Side-chain preferences of a minibinder against a Lysobacter LprI-like protein

The target was a protein from an unclassified Lysobacter that contains a lysozyme inhibitor LprI-like N-terminal domain; the sequence used may represent only one domain. The binding site consisted of helical surfaces and a short loop, with hydrophobic side chains lying among charged ones.

Target sequence: MKLEPIWLLGLLLIAGRASAETAQAPTDQDVLRACAKEAHGSADPIGHNMRCLREARERIQRQLDDTYYRLNRNLPPAQREKLVASQVAWSRYYDAQTELTMARLQDMDSVTEYLRIRMMSFRLDELNAQNLITQLGSEGRK

Starting sequence of the 90-residue minibinder: MTEEEKKAEKIYDEFYKELKAKADEVLEKKAAGRPEDRPRIKQLAKEMGFLYLPKFAQVYDVTDNPKFPKRAERLFLHYALLVNKGDDNQ

Predicted structure:
């Protein structure tokens, strides 16, 4: 993707393109690669990698919460009810899957954290697809 | 086979050898049952988890073909489950 000449100033102002940024949220593979690269040259690669993954999970959590909240506020009440049910079901799945992984992969906290990031990244993509549906519907009225 | 795929195969083979060596040591030490080996077993498990993450990233540096990282993940989970088998009856 080519950068426009004014991109350097407006990089932090991509907010008006939140749907594209949200639709292009980093994959679990992108996070894994970035954290491994940062950790590789450090004095404590295992510890650095674990901190990097925890920070990435927290960032994705904030993105997921923000995306869900915006979608929730923009839906009609009947559709909002279905979104709430969907998110509750996902949260239960996420928690249960995390507990299963922790029980099976003891002392491998970095792998558990990575798999949590994978679940969140996929869910974020699902919610972004819902936002795209809304966006295309409003654009189609033009 | 492309040059990128040959590089990815080499990364996978190195990963396999390193992962297997660590897993074999864990299994040997667990079978021996010596309490003084418990810290080494825990350290090896952490190293196995860390080994997977950098190798996975290295595959993406050499190819976009999802076959290679997926195969590395399956190999890792196989050994990770193998070394943790039997721990749930504490």
């Amino acid at each position: 993707m080519k950068l426009e000449p004014i991109w350097l100033l407006g990089l932090l102002l991509i907010a008006g393109r939140a749907s594209a940024e949200t639709a292009q949220a980093p994959t679990d593979q992108d996070v894994l690669r970035a954290c491994a690269k940062e950790a590789h040259g450090s004095a404590d690669p295992i510890g650095h990698n674990m901190r990097c993954l925890r920070e990435a999970r927290e960032r994705i959590q904030r993105q997921l919460d923000d995306t869900y909240y915006r979608l929730n506020r923009n839906l009609p009440p009947a559709q909002r009810e279905k979104l709430v049910a969907s998110q509750v079901a996902w949260s239960r799945y996420y928690d249960a899957q995390t507990e299963l992984t922790m029980a099976r992969l003891q002392d491998m906290d970095s792998v558990t954290e990575y798999l949590r990031i994978r679940m969140m990244s996929f869910r974020l993509d699902e919610l972004n697809a819902q936002n795209l549906i809304t966006q295309l519907g409003s654009e189609g009225r033009k | 086979m492309t040059e990128e795929e040959k590089k990815a195969e080499k990364i996978y083979d190195e990963f396999y050898k390193e992962l297997k060596a660590k897993a074999d040591e864990v299994l040997e030490k667990k079978a021996a049952g010596r309490p003084e080996d418990r810290p080494r077993i825990k350290q090896l498990a952490k190293e196995m988890g860390f080994l997977y993450l950098p190798k996975f990233a290295q595959v993406y540096d050499v190819t976009d073909n999802p076959k290679f990282p997926k195969r590395a993940e399956r190999l890792f989970l196989h050994y990770a489950l193998l070394v943790n088998k039997g721990d749930d009856n504490q």

All structures were computed rather than measured, so every effect on binding is a prediction. The binder faced the site with its second and third helices. Each step made one replacement in the template, the best design up to that point, and was judged against it. Only improvements were carried forward.

The first step, G49A in the binder's second helix, gave higher predicted affinity. The glycine had only grazed target S110 and V111, whereas alanine rested against M108 in the target loop. Binder L53 also gained contact with target V111, although binder K42 lost its salt bridge to target D107 and binder A57 parted from target R33. The added methyl group may have filled a small gap, and alanine generally stabilizes a helix better than glycine. G49A entered the template.

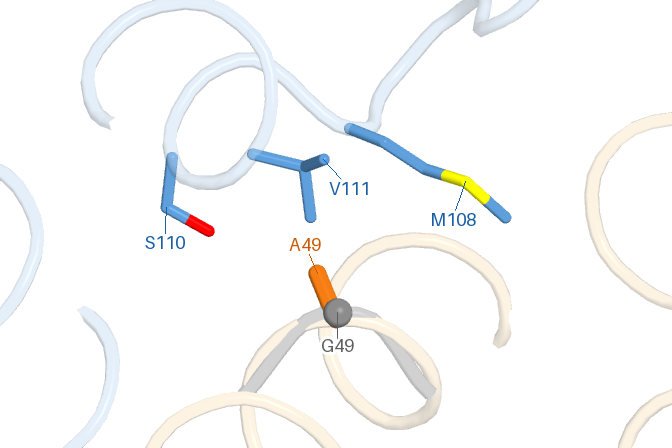
G49A is shown with the old residue in gray, the new side chain in orange and target M108, S110 and V111 in blue. The close-ups each come from a single predicted structure, whose polar contacts are dashed; only those that persist from model to model count as bonds in the text.

With A45K, one turn earlier in the same helix, the modelled interaction became stronger. Alanine already touched target D107 and M108; lysine kept these contacts and added a salt bridge to D107. Its hydrocarbon stem and positive tip probably suited a loop in which a methionine adjoins an aspartate. The replacement was retained.

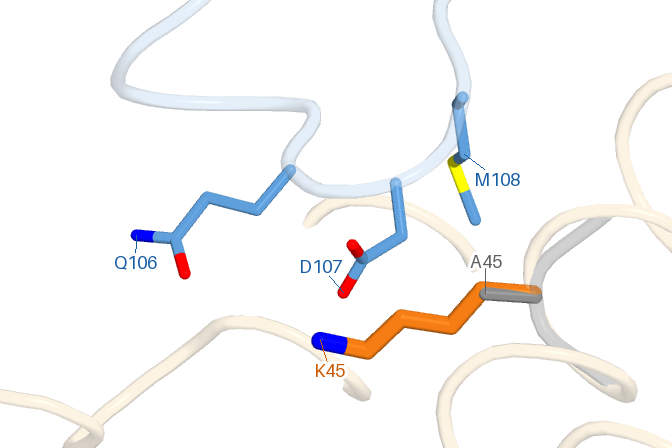
A45K is shown beside target Q106, D107 and M108, with the old binder laid onto the new pose.

P54V, also in the second helix, was predicted to bind better and was carried forward. Proline had lain against target A36, while valine made no persistent contact with the target, so the contacts did not explain the gain. One plausible reason lay in the backbone: proline lacks the amide hydrogen needed for regular helical hydrogen bonding, and its removal may have steadied the helix.

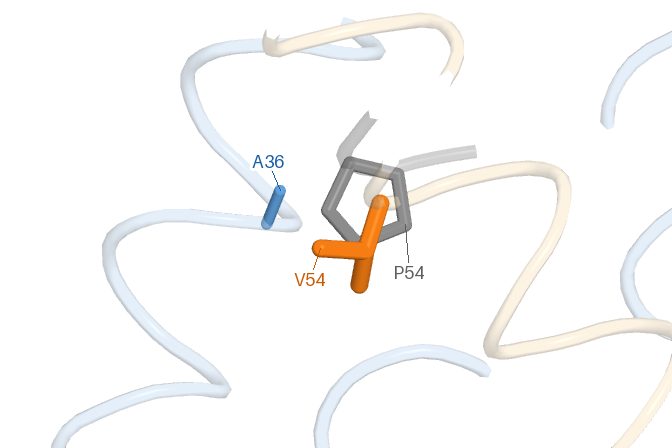
P54V is shown near target A36.

The next replacement in that helix, L53V, scored below the template and was discarded. Binder L53 had reached target L32, S110, V111 and Y114, but valine kept only L32 and V111. Elsewhere, binder Y52 and D61 gained packing against target Y114 and R33, respectively, and binder F50 lost target A39. Valine, a carbon shorter than leucine, was probably too small to span this largely hydrophobic pocket.

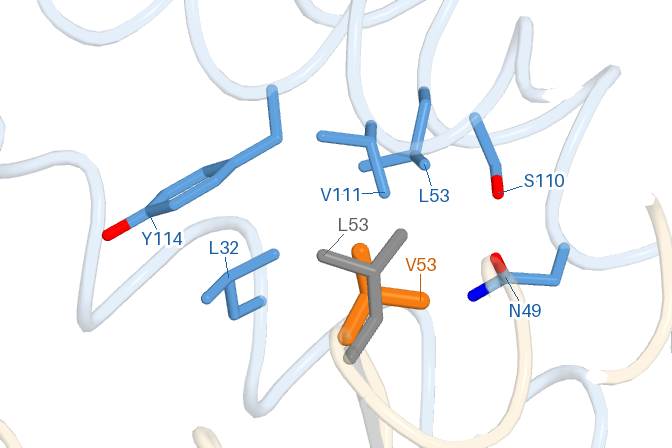
Binder L53V is shown among target L32, N49, L53, S110, V111 and Y114.

Q90E, at the binder's C-terminus, left predicted affinity essentially unchanged. Glutamine had only brushed target Q106, and glutamate found no lasting partner. The added negative charge presumably lay too far out to matter, and the template kept Q90.

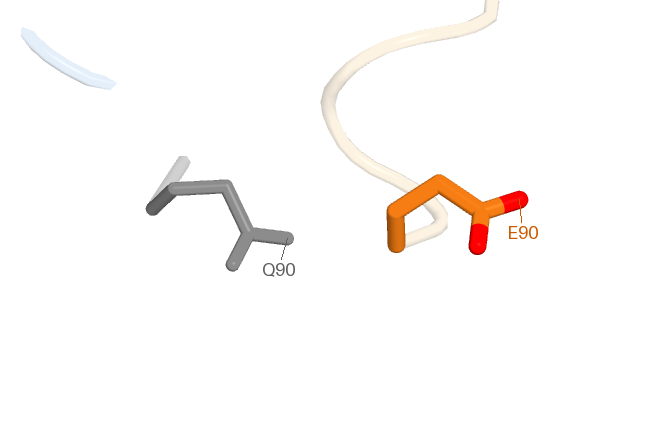
Q90E is shown with the old binder laid onto the new pose and no target residue close enough to draw.

L53F in the binder scored level with the template and was not adopted. Phenylalanine preserved the leucine's contacts and also reached the target's own L53. Around it, binder K46 and V54 met target I46 and H40, respectively, and binder Y60 formed a hydrogen bond to target Q29. In exchange, the backbone hydrogen bond between binder K46 and target D107 disappeared, as did the contacts of binder F56 with target Y114 and binder A57 with target L32. The pocket seemed to accept a larger nonpolar group through adjustments that cancelled any benefit.

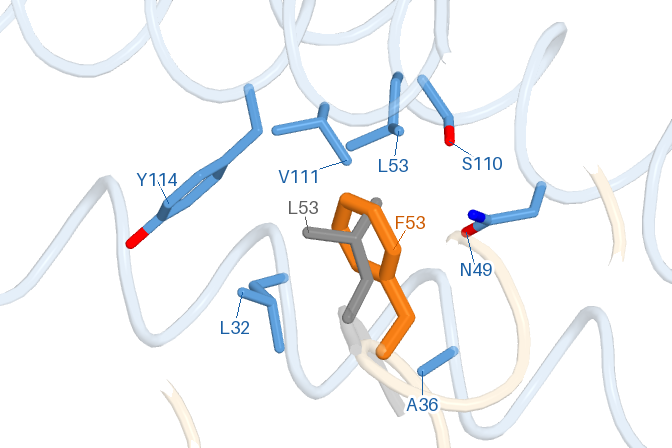
Binder L53F is shown among target L32, A36, N49, L53, S110, V111 and Y114.

After F50L in the second helix, the modelled interaction was about as strong as before. Leucine still covered target P45, I46 and N49, although it fell short of A39, which the ring had reached. Binder K46 gained target I46, while binder N84 lost target L105. This patch apparently did not require an aromatic ring, but with nothing gained, F50 stayed.

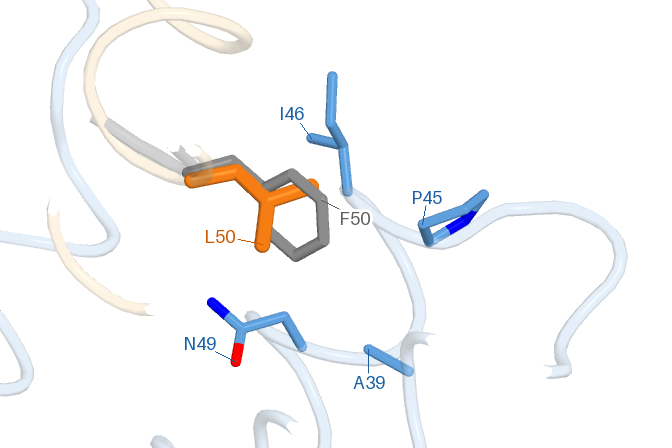
F50L is shown against target A39, P45, I46 and N49.

N89I, in the binder's terminal loop, was predicted to bind about equally well and was set aside. Asparagine had been at the fringe of target Q106, and isoleucine held no stable contact. A hydrophobic side chain seemingly had nothing to bury itself against here.

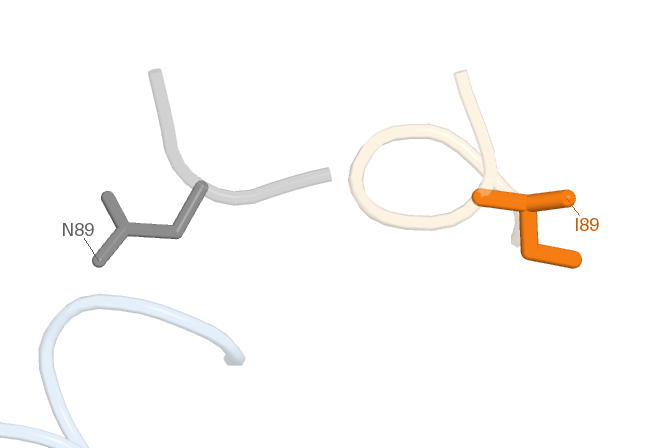
N89I is shown with the old binder superposed on the new pose and no target residue within drawing distance.

In the third helix, L81I was neither superior nor inferior by the score, and leucine remained. Leucine had leaned on target R104, whereas its branched isomer only skimmed that residue; binder F50 also lost target A39. The result suggested that close packing against R104 contributed little.

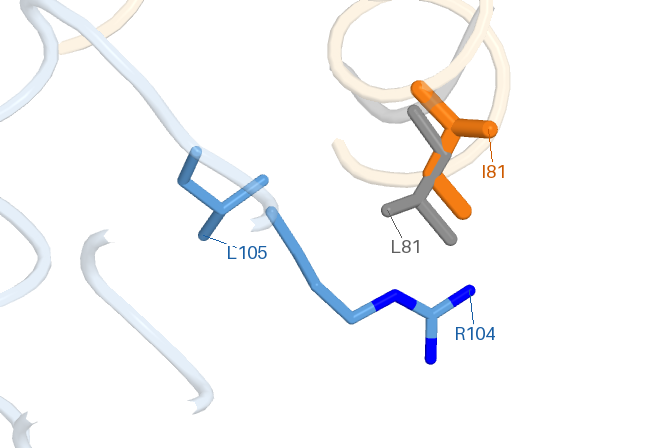
L81I is shown beside target R104 and L105.

K45R made no appreciable difference to predicted affinity. Arginine reproduced the lysine's packing against target D107 and M108 and its salt bridge to D107, and binder K42 regained its own bridge to that aspartate. Either long, positive side chain appeared adequate, and a further charge pair at the same carboxylate perhaps added little. Lysine was kept.

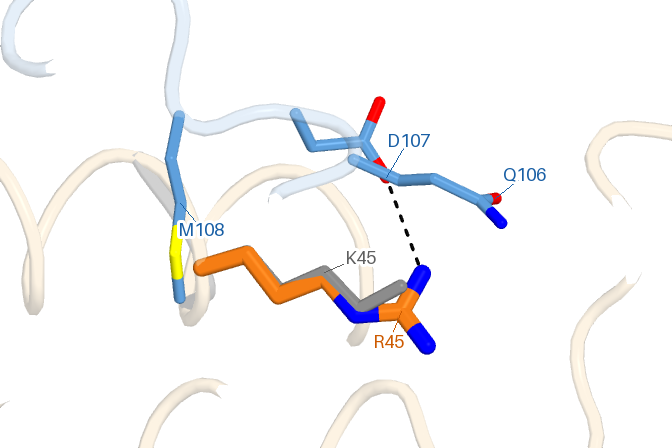
K45R is shown with target Q106, D107 and M108.

F56L, in the second helix, was superior by the score and joined the template. Both phenylalanine and leucine contacted target L32 and Y114, so no change of partners accounted for the improvement. The smaller, more flexible leucine may have fitted against them with less strain than a rigid ring.

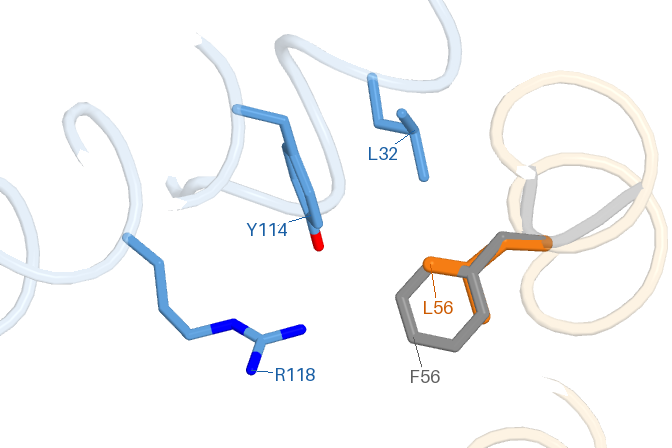
F56L is shown near target L32, Y114 and R118.

With L53Y in the binder, predicted affinity was far lower, and the replacement was rejected. Tyrosine kept target L32, S110 and Y114, reached target L53 and formed a hydrogen bond to the S110 backbone, but lost V111. Binder L56, A57 and L77 also separated from target Y114, L32 and L105, respectively, although binder N84 gained a hydrogen bond to the backbone of target Q106. Since phenylalanine had been tolerated, albeit before F56L, the hydroxyl was the likeliest cause. Its extra length and the cost of burying a polar group may have outweighed the new hydrogen bonds.

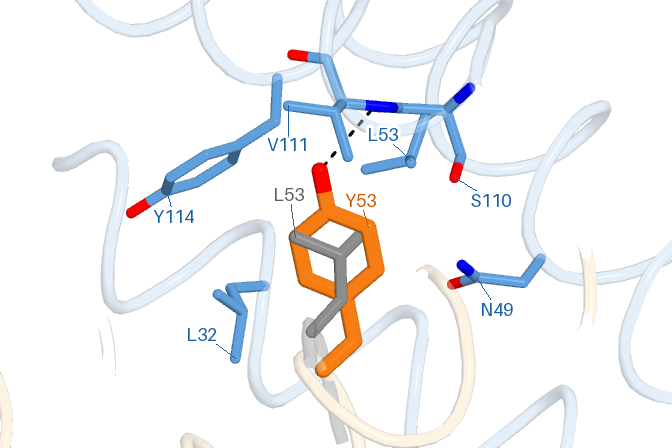
Binder L53Y is shown among target L32, N49, L53, S110, V111 and Y114.

L81Y, in the third helix, scored about the same as the template and was not retained. Despite its size, tyrosine made only glancing contact with target R104, the leucine's partner, and binder L77 lost target L105. Extra bulk at this position apparently found no additional surface to cover.

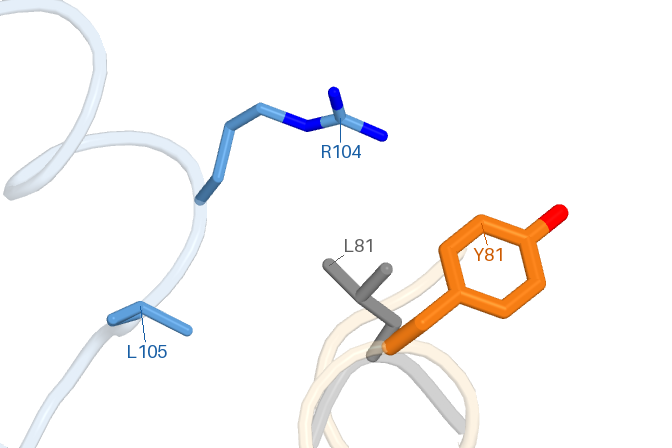
L81Y is shown next to target R104 and L105.

The modelled interaction held steady with L56V. Valine maintained the contact with target L32 but no longer reached target Y114. Together with F56L, this suggested that binder position 56 favored a modest aliphatic side chain and did not depend on touching Y114. The template continued with leucine.

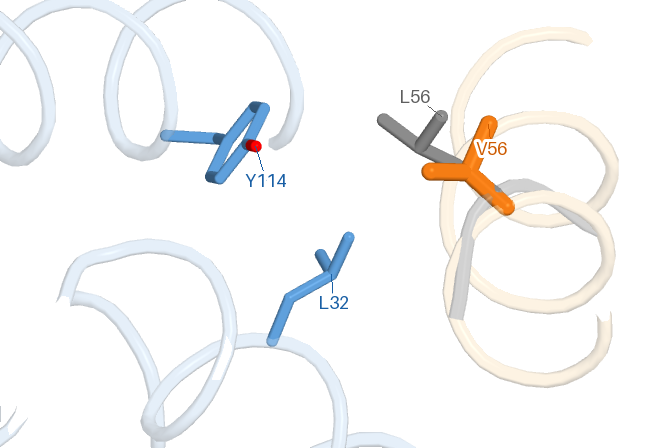
L56V is shown with target L32 and Y114.

E73N, in the third helix, was predicted to bind much as the template did. The glutamate's salt bridge to target R118 disappeared, asparagine made no regular contact in its place, and binder L77 lost target L105. Salt bridges near solvent often yield little net energy because both charges are well hydrated when apart, which may have been the case here. E73 was left in place.

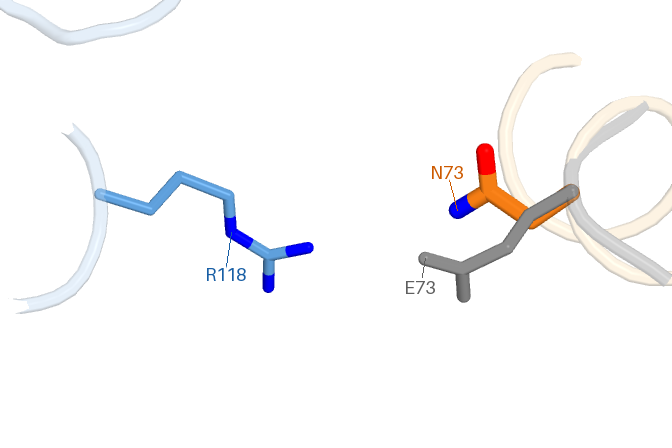
E73N is shown near target R118.

Predicted affinity was similar after L81E, which was not taken forward. Glutamate gave up the leucine's contact with target R104 and formed no lasting salt bridge, despite the opposite charges. Binder N84 gained a hydrogen bond to the backbone of that arginine. With aliphatic, aromatic and acidic residues all scoring alike, binder position 81 appeared peripheral.

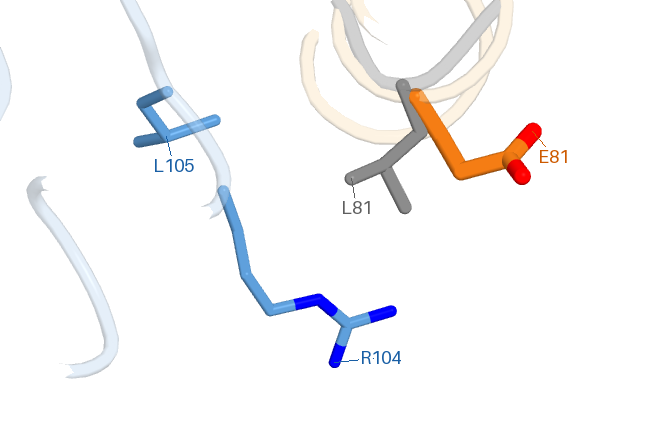
L81E is shown alongside target R104 and L105.

E47K, a charge reversal in the second helix, scored on a par with the template and was not kept. Both side chains made only marginal contact with target I46, which probably explained the indifference to charge. A new backbone hydrogen bond between binder Y60 and target R33 brought no evident benefit.

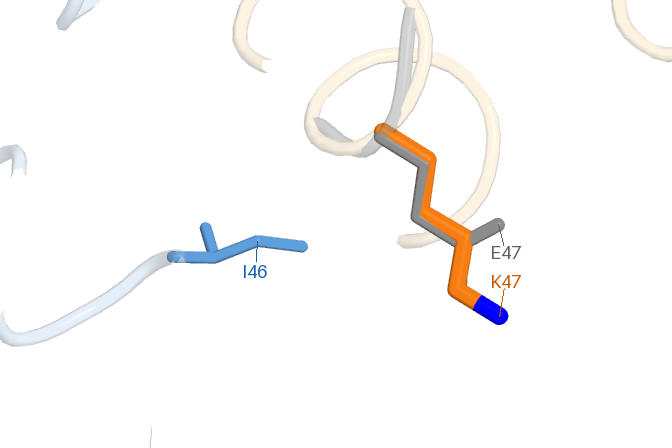
E47K is shown beside target I46.

The best design overall was the template reached with F56L. It combined A45K, G49A, P54V and F56L, all in the second helix. It was predicted to bind far better than the starting design, and its interface was modelled with confidence.

Final sequence: MTEEEKKAEKIYDEFYKELKAKADEVLEKKAAGRPEDRPRIKQLKKEMAFLYLVKLAQVYDVTDNPKFPKRAERLFLHYALLVNKGDDNQ

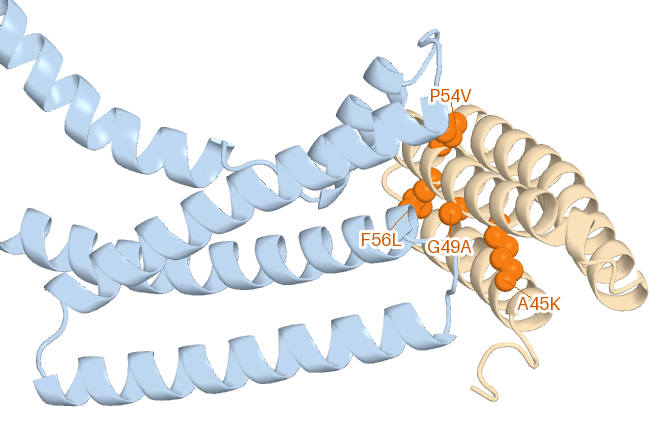
The final complex is shown with the target in pale blue, the binder in pale orange and the side chains that differ from the start as orange spheres.

Taken together, the predictions favored a binder whose second helix presented a closely fitted hydrophobic face. Binder position 53 lay at its center, against target L32, S110, V111 and Y114, and was best served by leucine or phenylalanine. Position 56 preferred leucine or valine beside target L32, and position 50 accepted phenylalanine or leucine over target P45, I46 and N49. At the target loop, the models favored alanine at binder position 49 against M108, and lysine or arginine at position 45 to pair with D107. Binder M48, F76 and A80 also surrounded target M108, although their importance was not tested.

The choices to avoid, by the same predictions, were glycine at binder position 49 and proline at 54 within the binding helix, valine or especially tyrosine at 53, and phenylalanine at 56. Positions 47, 73, 81, 89 and 90 were indifferent to the replacements tried. Overall, the models appeared to reward a regular helix, nonpolar side chains of suitable size and a positive charge beside target D107.